# Fitting a minibinder to a SnoaL-like protein

How does a small protein cover greasy side chains when charged and polar ones lie right beside them? Burying hydrocarbon is favourable, but stripping water from a polar group has a cost. That is the problem at this site on a bacterial SnoaL-like domain-containing protein, approached here with a 67-residue minibinder. Every structure and binding effect below is computed, not measured in a laboratory.

Target sequence: MTENKQTIQNYIDGFIASDHHKILSCLTDDVTWDIPGMFSISGKEAFDKEIENDNFEGSPTIQIIRMVEENDIVIAEGAVQGKMKNGGLLDALFCDVFHMRGGKIKHLTSYLMNK

Starting binder: QKKKPETPADREEHRRQIRNMIRNLSAQNNLTDAQRQRLYDEFGDSEDSLLAVLLLMMVFTPELLAQ

The two are predicted to dock like this:
């Protein structure tokens, strides 16, 4: 597994564990995160606010279906499941496009879709 | 790192971002005005993170469309 793919694996593991330090260690200081049409955020402080999620009952489950890498770009296709505290069941697919710099995430674009 | 108290301006910006997400999600799913109002009623004043609100709306929207 390449350094960049290992960084993405660590990042995903951080979300599963709700491990703020692990997630933030995968990011550049000037990271950006864009979910097109929904929100865009910049910087580790803003990113940290988004990993604080009390709306799951227990922990979500996340599977990486595949990761492909070309140069500085890693694309991870995966799935997430979780019971939300409002009683709903999250069952979604994601496609995350990571632009890497120095083994860390510089820019993330996320596409999420209900199964 | 220690979480700082949220200011009134931060809360207002958060609400604006949620309202923008509701508008865009409503347009993407061709929701009626009544369906969009249900999203505002349920999520418009939420203090949850933007990602959390998005995920909750993704769970809520199929139920809304089934009505």
């Amino acid at each position: 597994m390449t350094e960049n793919k290992q960084t993405i694996q660590n990042y995903i593991d951080g979300f599963i564990a709700s491990d703020h330090h692990k997630i933030l260690s995968c990011l550049t200081d000037d990271v950006t995160w864009d979910i097109p049409g929904m929100f865009s955020i910049s910087g580790k402080e803003a990113f940290d606010k988004e990993i604080e999620n009390d709306n799951f009952e227990g922990s979500p489950t996340i599977q990486i279906i595949r990761m492909v890498e070309e140069n500085d770009i890693v694309i991870a296709e995966g799935a997430v499941q979780g019971k939300m505290k409002n009683g709903g069941l999250l069952d979604a697919l994601f496609c995350d496009v990571f632009h890497m710099r120095g083994g860390k995430i510089k820019h993330l674009t996320s596409y999420l879709m209900n199964k | 790192q220690k979480k700082k108290p949220e200011t009134p301006a931060d809360r207002e910006e958060h609400r604006r971002q949620i309202r923008n997400m509701i508008r865009n999600l409503s347009a993407q799913n061709n929701l009626t005005d009544a369906q969009r109002q249900r999203l505002y009623d349920e999520f418009g004043d939420s203090e949850d993170s933007l990602l959390a609100v998005l995920l909750l709306m993704m769970v809520f929207t199929p139920e809304l469309l089934a009505q």

The binder engages mainly through its third helix, with support from its first. Each trial makes substitutions in the template, the best design so far, and is judged against it.

## Trial 1: E42K and L56E

Could E42K with L56E give the binder a tighter hold?

Result: Yes, a tighter hold is predicted. In helix 3, Leu56 rests against the target's Asn55, Met84 and Asn86. Glu56 keeps the latter two and hydrogen-bonds to Asn86, plausibly suiting this partly polar patch. Position 42, in helix 2, makes no lasting contact, but its contribution cannot be separated. Both substitutions enter the template.

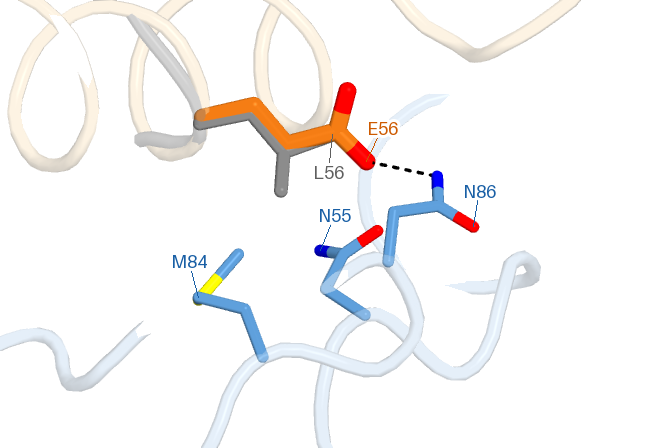
L56E beside target Asn55, Met84 and Asn86, with the old side chain gray, the new one orange and target residues blue. Only one of the repeated predictions is pictured each time, with dashes for its possible hydrogen bonds; the text goes by what most predictions agree on, which may be fewer bonds.

## Trial 2: S49D

Does S49D disrupt association with the target?

Result: Yes, modelled association suffers. The binder's Ser49, in the loop before helix 3, lies against target Glu50. Aspartate brings a larger, negative group near that carboxylate, so crowding and repulsion may both contribute. Serine stays.

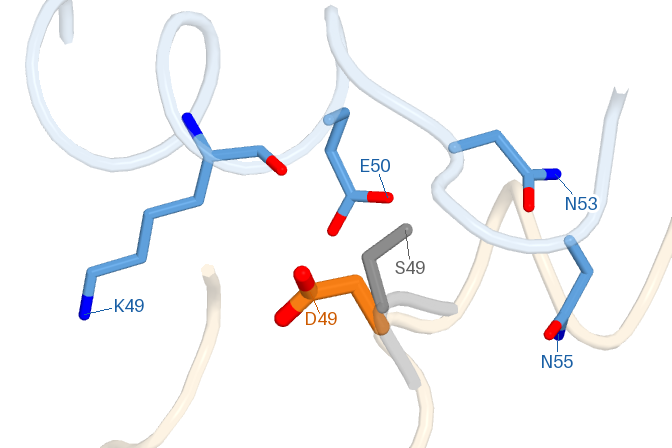
S49D near target Lys49, Glu50, Asn53 and Asn55.

## Trial 3: M58Q

Should M58Q be avoided?

Result: Yes, predicted binding drops sharply. Met58, in helix 3, nestles against target Leu90, Leu112, Met113 and Asn114. Glutamine keeps the backbone hydrogen bond to Asn114 but packs only there. Its polar amide seems a poor replacement for methionine's greasy tip, and Met58 remains.

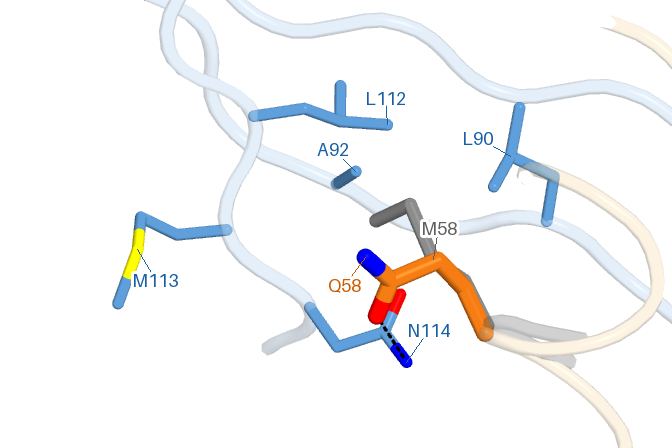
M58Q among target Leu90, Leu112, Met113 and Asn114.

## Trial 4: Q1S and A52S

Is binding lost with Q1S and A52S?

Result: No, it is predicted to be preserved. In helix 3, Ala52 only grazes the target, whereas Ser52 hydrogen-bonds to target Asn53 and the Glu52 backbone. Such bonds may merely replace bonds to water. At the binder's N-terminus, Ser1 just brushes target Glu52. Neither is adopted.

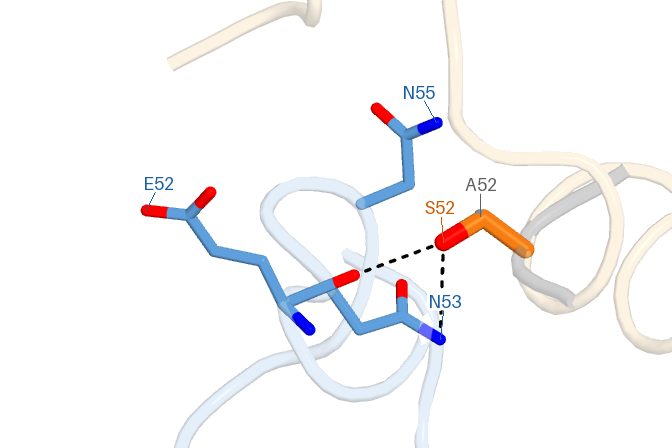
A52S beside target Glu52, Asn53 and Asn55.

## Trial 5: Q28L and M58A

Is binding impaired by Q28L with M58A?

Result: Yes, severely in the prediction. Ala58 retains the backbone bond to target Asn114 but loses methionine's packing, and binder Val59 parts from target Leu90. Position 28, in helix 1, skims target Met38 either way. Given trial 3, losing methionine is the likelier cause. The pair is dropped.

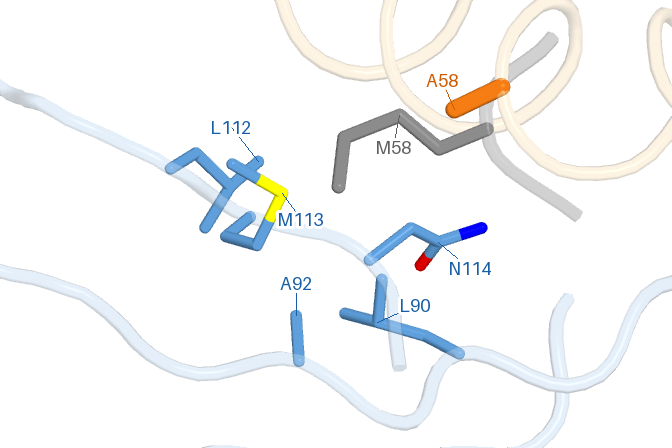
M58A facing target Leu90, Leu112, Met113 and Asn114.

## Trial 6: Q1S and P62K

Could Q1S with P62K tighten the hold?

Result: Yes, the computed hold is tighter. Pro62, in helix 3, scarcely reaches target Asn114. Lys62 lies against it and hydrogen-bonds to the target's Lys115 backbone, and removing proline may also favour the helix. Ser1 has no stable contact, which points toward position 62 without proving it. Both are carried forward.

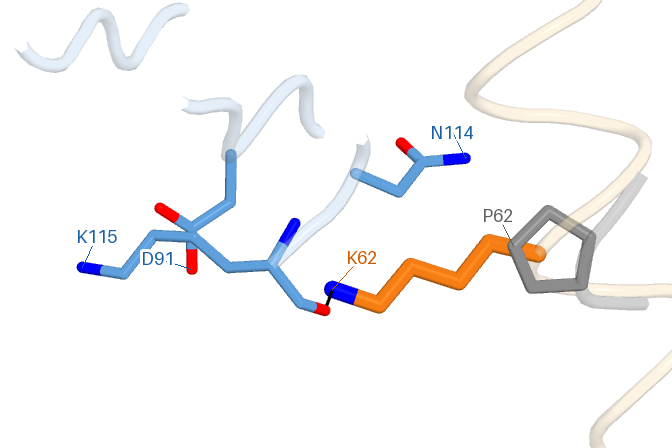
P62K near target Asp91, Asn114 and Lys115.

## Trial 7: S49K

Does S49K disrupt association?

Result: Yes, predicted association is badly disrupted. Lysine might seem a natural partner for target Glu50, where the loop serine rests, but the variant has no reliable bound arrangement, so its contacts cannot be read. With aspartate also unfavourable, size may matter more than charge. The template keeps Ser49.

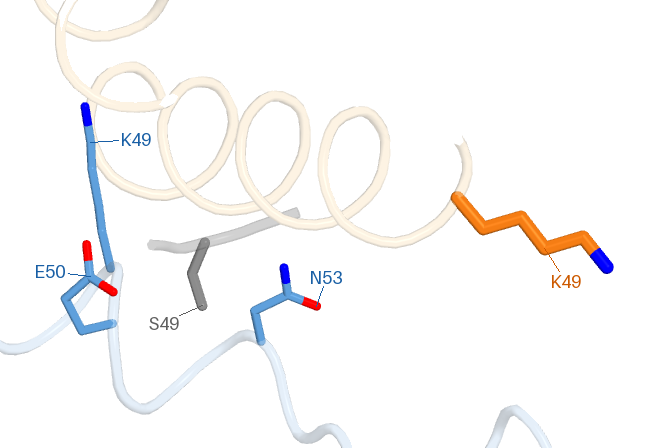
S49K laid onto the earlier design's pose, near target Lys49, Glu50 and Asn53.

## Trial 8: D10E

Should D10E be avoided?

Result: Not necessarily; it is neutral for predicted binding. This helix 1 substitution preserves charge, and neither residue holds a contact with the target. Binder Ser1 gains a hydrogen bond to target Glu52, without evident benefit. The template is unchanged.

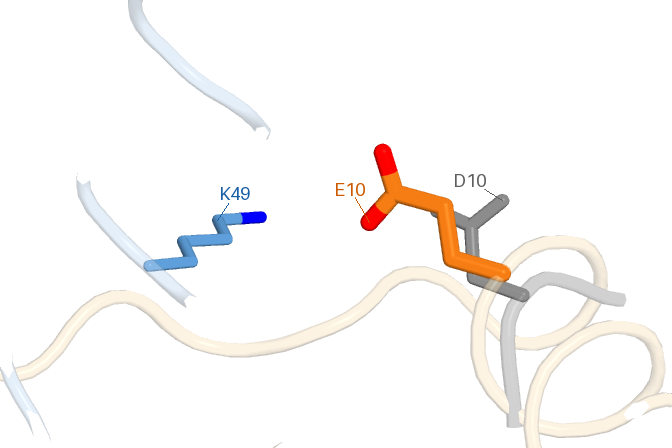
D10E with target Lys49.

## Trial 9: L25M and A52S

Is binding lost with L25M and A52S?

Result: No, modelled binding holds steady. In helix 1, Met25 leans on target Met38 just as leucine does. Binder position 52 trades packing on target Asn55 for a hydrogen bond to Asn53, which again brings no apparent advantage. Neither is kept.

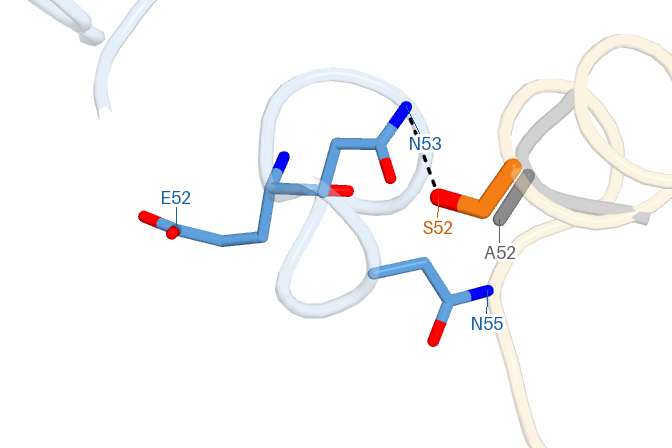
A52S with target Glu52, Asn53 and Asn55.

## Trial 10: L55F and K62E

Is binding impaired by L55F with K62E?

Result: No, it is expected to stay similar. In helix 3, Phe55 covers target Phe56 and Leu90 as leucine does. Glu62 still packs on target Asn114, and hydrogen-bonds there instead of to the Lys115 backbone. Unless the effects cancel, position 62 need not be positive. The template stands.

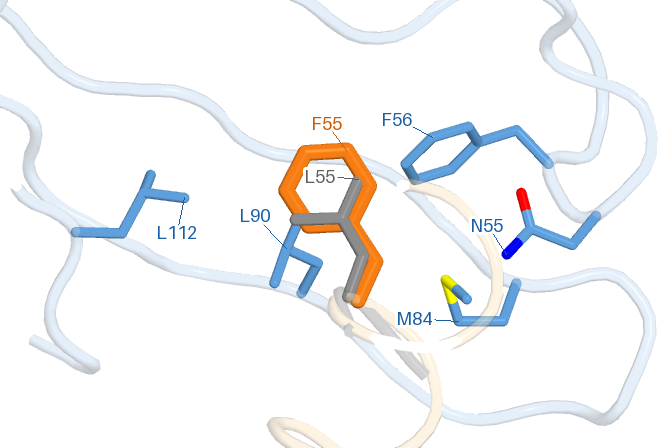
L55F near target Phe56, Met84, Leu90 and Leu112.

## Trial 11: L50K

Could L50K give the binder a tighter hold?

Result: Yes, the prediction is a firmer hold. At the start of helix 3, Leu50 packs against target Phe39, and its backbone hydrogen-bonds to target Glu50. Lysine keeps both and adds packing and a salt bridge with Glu50, while binder Ser49 gains a bond to that residue's backbone. Lysine's hydrocarbon stem and charged tip seem to suit this boundary between greasy and acidic surface. Lys50 joins the template.

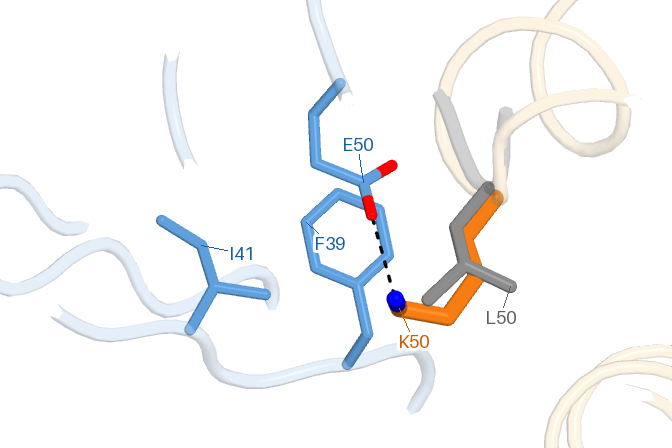
L50K beside target Phe39, Ile41 and Glu50.

## Trial 12: S49H and L55H

Does S49H with L55H disrupt association?

Result: Yes, the predicted disruption is large. No trustworthy bound structure emerges. One histidine replaces the small loop serine that bonds to the backbone of target Glu50 and Glu52; the other puts a polar ring where leucine meets target Phe56 and Leu90. Either could be responsible, and both are discarded.

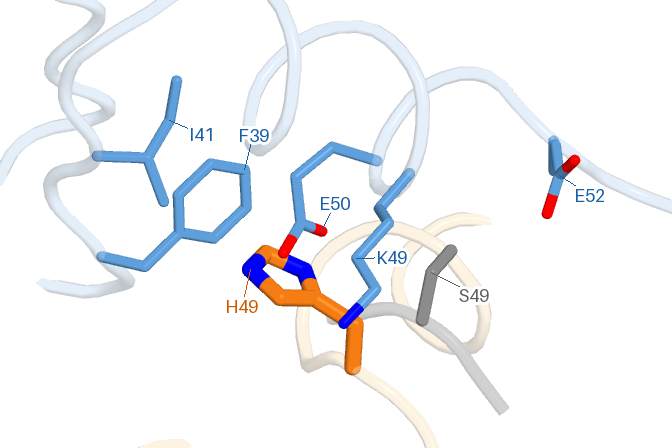
S49H laid onto the earlier design's pose, near target Lys49, Glu50 and Glu52.

## Trial 13: L51W and E56D

Should L51W with E56D be avoided?

Result: Not necessarily; computed binding is about the same. In helix 3, Trp51 keeps leucine's contacts with target Trp33, Phe39 and Glu50 and also reaches Ile35 and Leu112. The shorter Asp56 still bonds to target Asn55 but loses Met84, and binder Leu55 loses target Leu90. Gains and losses may balance. Neither substitution is retained.

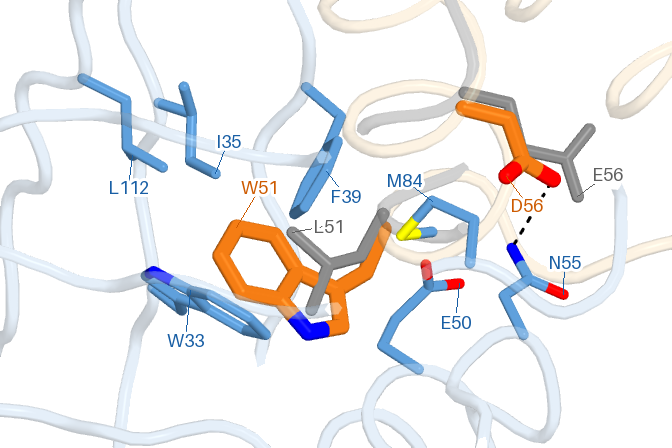
L51W and E56D with target Trp33, Ile35, Phe39, Asn55, Met84 and Leu112.

## Trial 14: S49R

Is binding lost with S49R?

Result: Yes, predicted binding declines. In the loop, arginine forms a salt bridge to target Asp54 and bonds to the backbone of target Lys49 and Glu52. However, serine's bond to the Glu50 backbone disappears, as does binder Lys50's packing on Glu50. A larger residue may unsettle this close fit, so serine is retained.

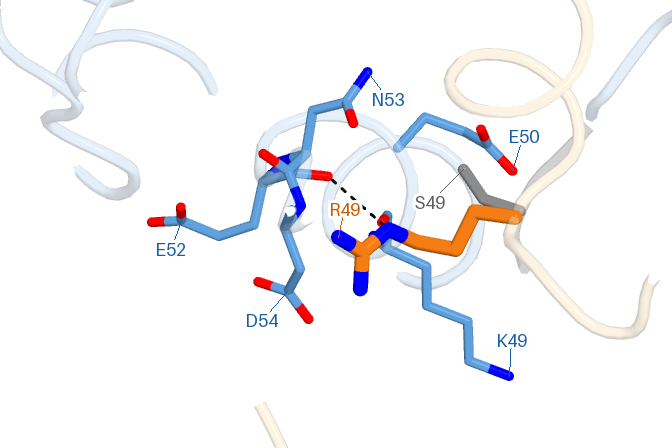
S49R among target Lys49, Glu50, Glu52 and Asp54.

## Trial 15: M21L

Is binding impaired by M21L?

Result: Yes, it is modelled as weaker. Both side chains pack from helix 1 onto target Met38, so the contacts do not explain the decline. Perhaps unbranched methionine adapts better to the surface. Met21 stays.

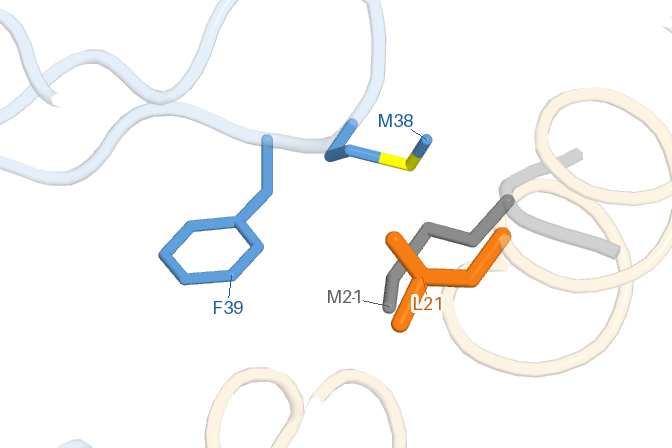
M21L beside target Met38 and Phe39.

## Trial 16: M58V and E63R

Could M58V with E63R tighten the hold?

Result: No, a much looser hold is predicted. Val58 keeps the backbone bond but loses packing on target Leu112, Met113 and Asn114, and contacts with target Asn55 and Leu90 also lapse. Further along helix 3, position 63 only grazes target Gly88 either way. Valine is greasy but short, suggesting that position 58 needs reach too. Both are set aside.

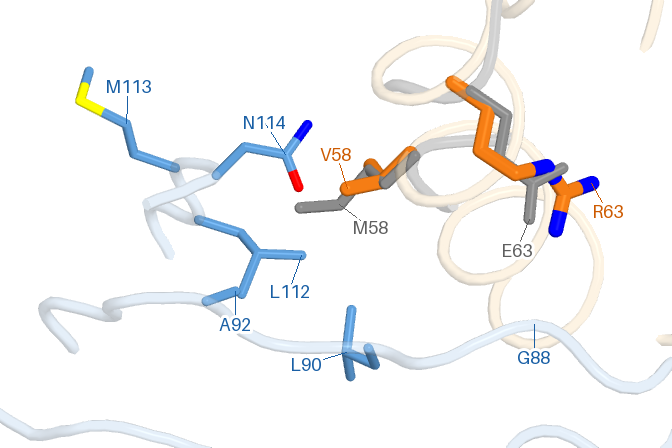
M58V and E63R near target Gly88, Leu90, Leu112, Met113 and Asn114.

## Trial 17: S1R and S49K

Does S1R with S49K disrupt association?

Result: Yes, computed association weakens. Terminal Arg1 merely brushes target Asp48. The binder's Lys49, like arginine before it, bonds to the backbone of target Lys49 and Glu52 but not Glu50, and binder Lys50 again loses its packing on Glu50. This echo implicates position 49, though it is not isolated here. Both serines remain.

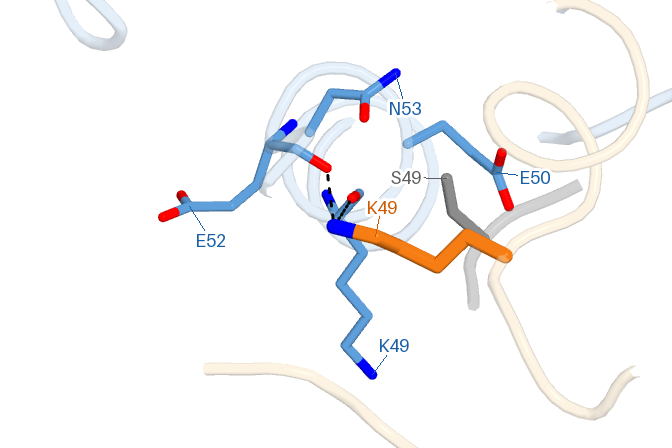
S49K beside target Lys49, Glu50, Glu52 and Asn53.

## Trial 18: K3R and L54I

Should K3R with L54I be avoided?

Result: Not necessarily; the predicted effect is neutral. Arg3, in the N-terminal loop, turns a glancing contact with target Glu52 into a salt bridge. In helix 3, Ile54 keeps target Ile35 and Met38 and adds Phe39, but binder Leu51 loses Phe39 and Leu25 loses Met38. Packing seems redistributed rather than improved, and the template stands.

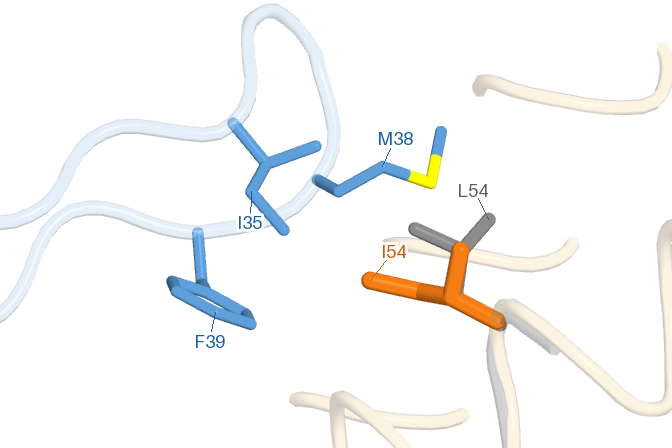
L54I against target Ile35, Met38 and Phe39.

## Trial 19: T32S

Is binding lost with T32S?

Result: No, the prediction is that it is preserved. Neither threonine nor serine at this binder loop position engages the target steadily, so removing a methyl group plausibly matters little. Thr32 is kept.

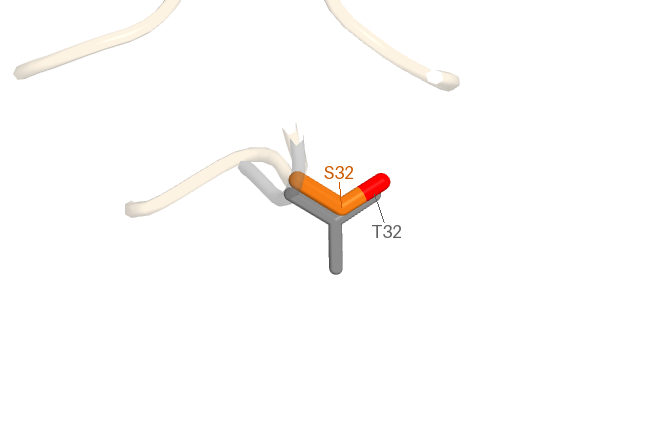
T32S, with no target residue close enough to be drawn.

## What the target asks of a binder

The best design is the template from trial 11, carrying Q1S, E42K, L50K, L56E and P62K. It is predicted to bind far better than the starting design, with a confidently modelled interface.

Final binder: SKKKPETPADREEHRRQIRNMIRNLSAQNNLTDAQRQRLYDKFGDSEDSKLAVLLEMMVFTKELLAQ

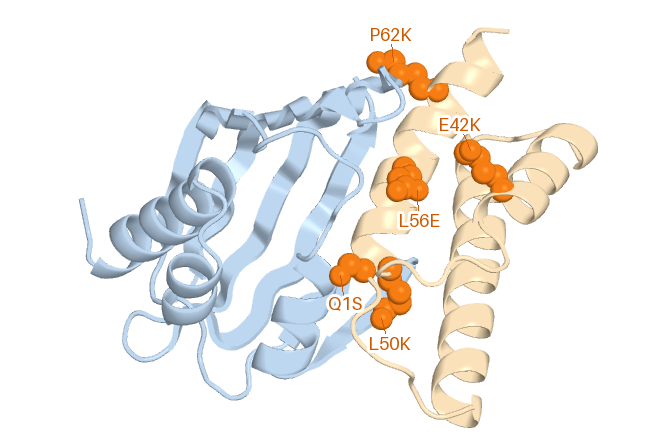
The final complex, with the target pale blue, the binder pale orange and side chains that differ from the start as orange spheres.

The predictions favour a hydrophobic face on helix 3. Binder Leu51, Leu54, Leu55 and Val59 cover target Trp33, Ile35, Met38, Phe39, Phe56 and Leu90, and other greasy residues appear tolerated at 51, 54 and 55. Position 58 seems to need methionine's long, nonpolar reach toward target Leu112 and Met113. In helix 1, methionine is preferred to leucine at 21, against target Met38.

At the rim, the predictions favour long side chains with polar tips: binder Lys50 across target Phe39 and Glu50, and, less certainly, Glu56 by target Asn55 and Met84 and lysine or glutamate at 62 by target Asn114. They favour small Ser49 against the target backbone. They argue against larger residues of either charge at 49, against short or polar ones at 58, and against assuming that every extra hydrogen bond or salt bridge helps.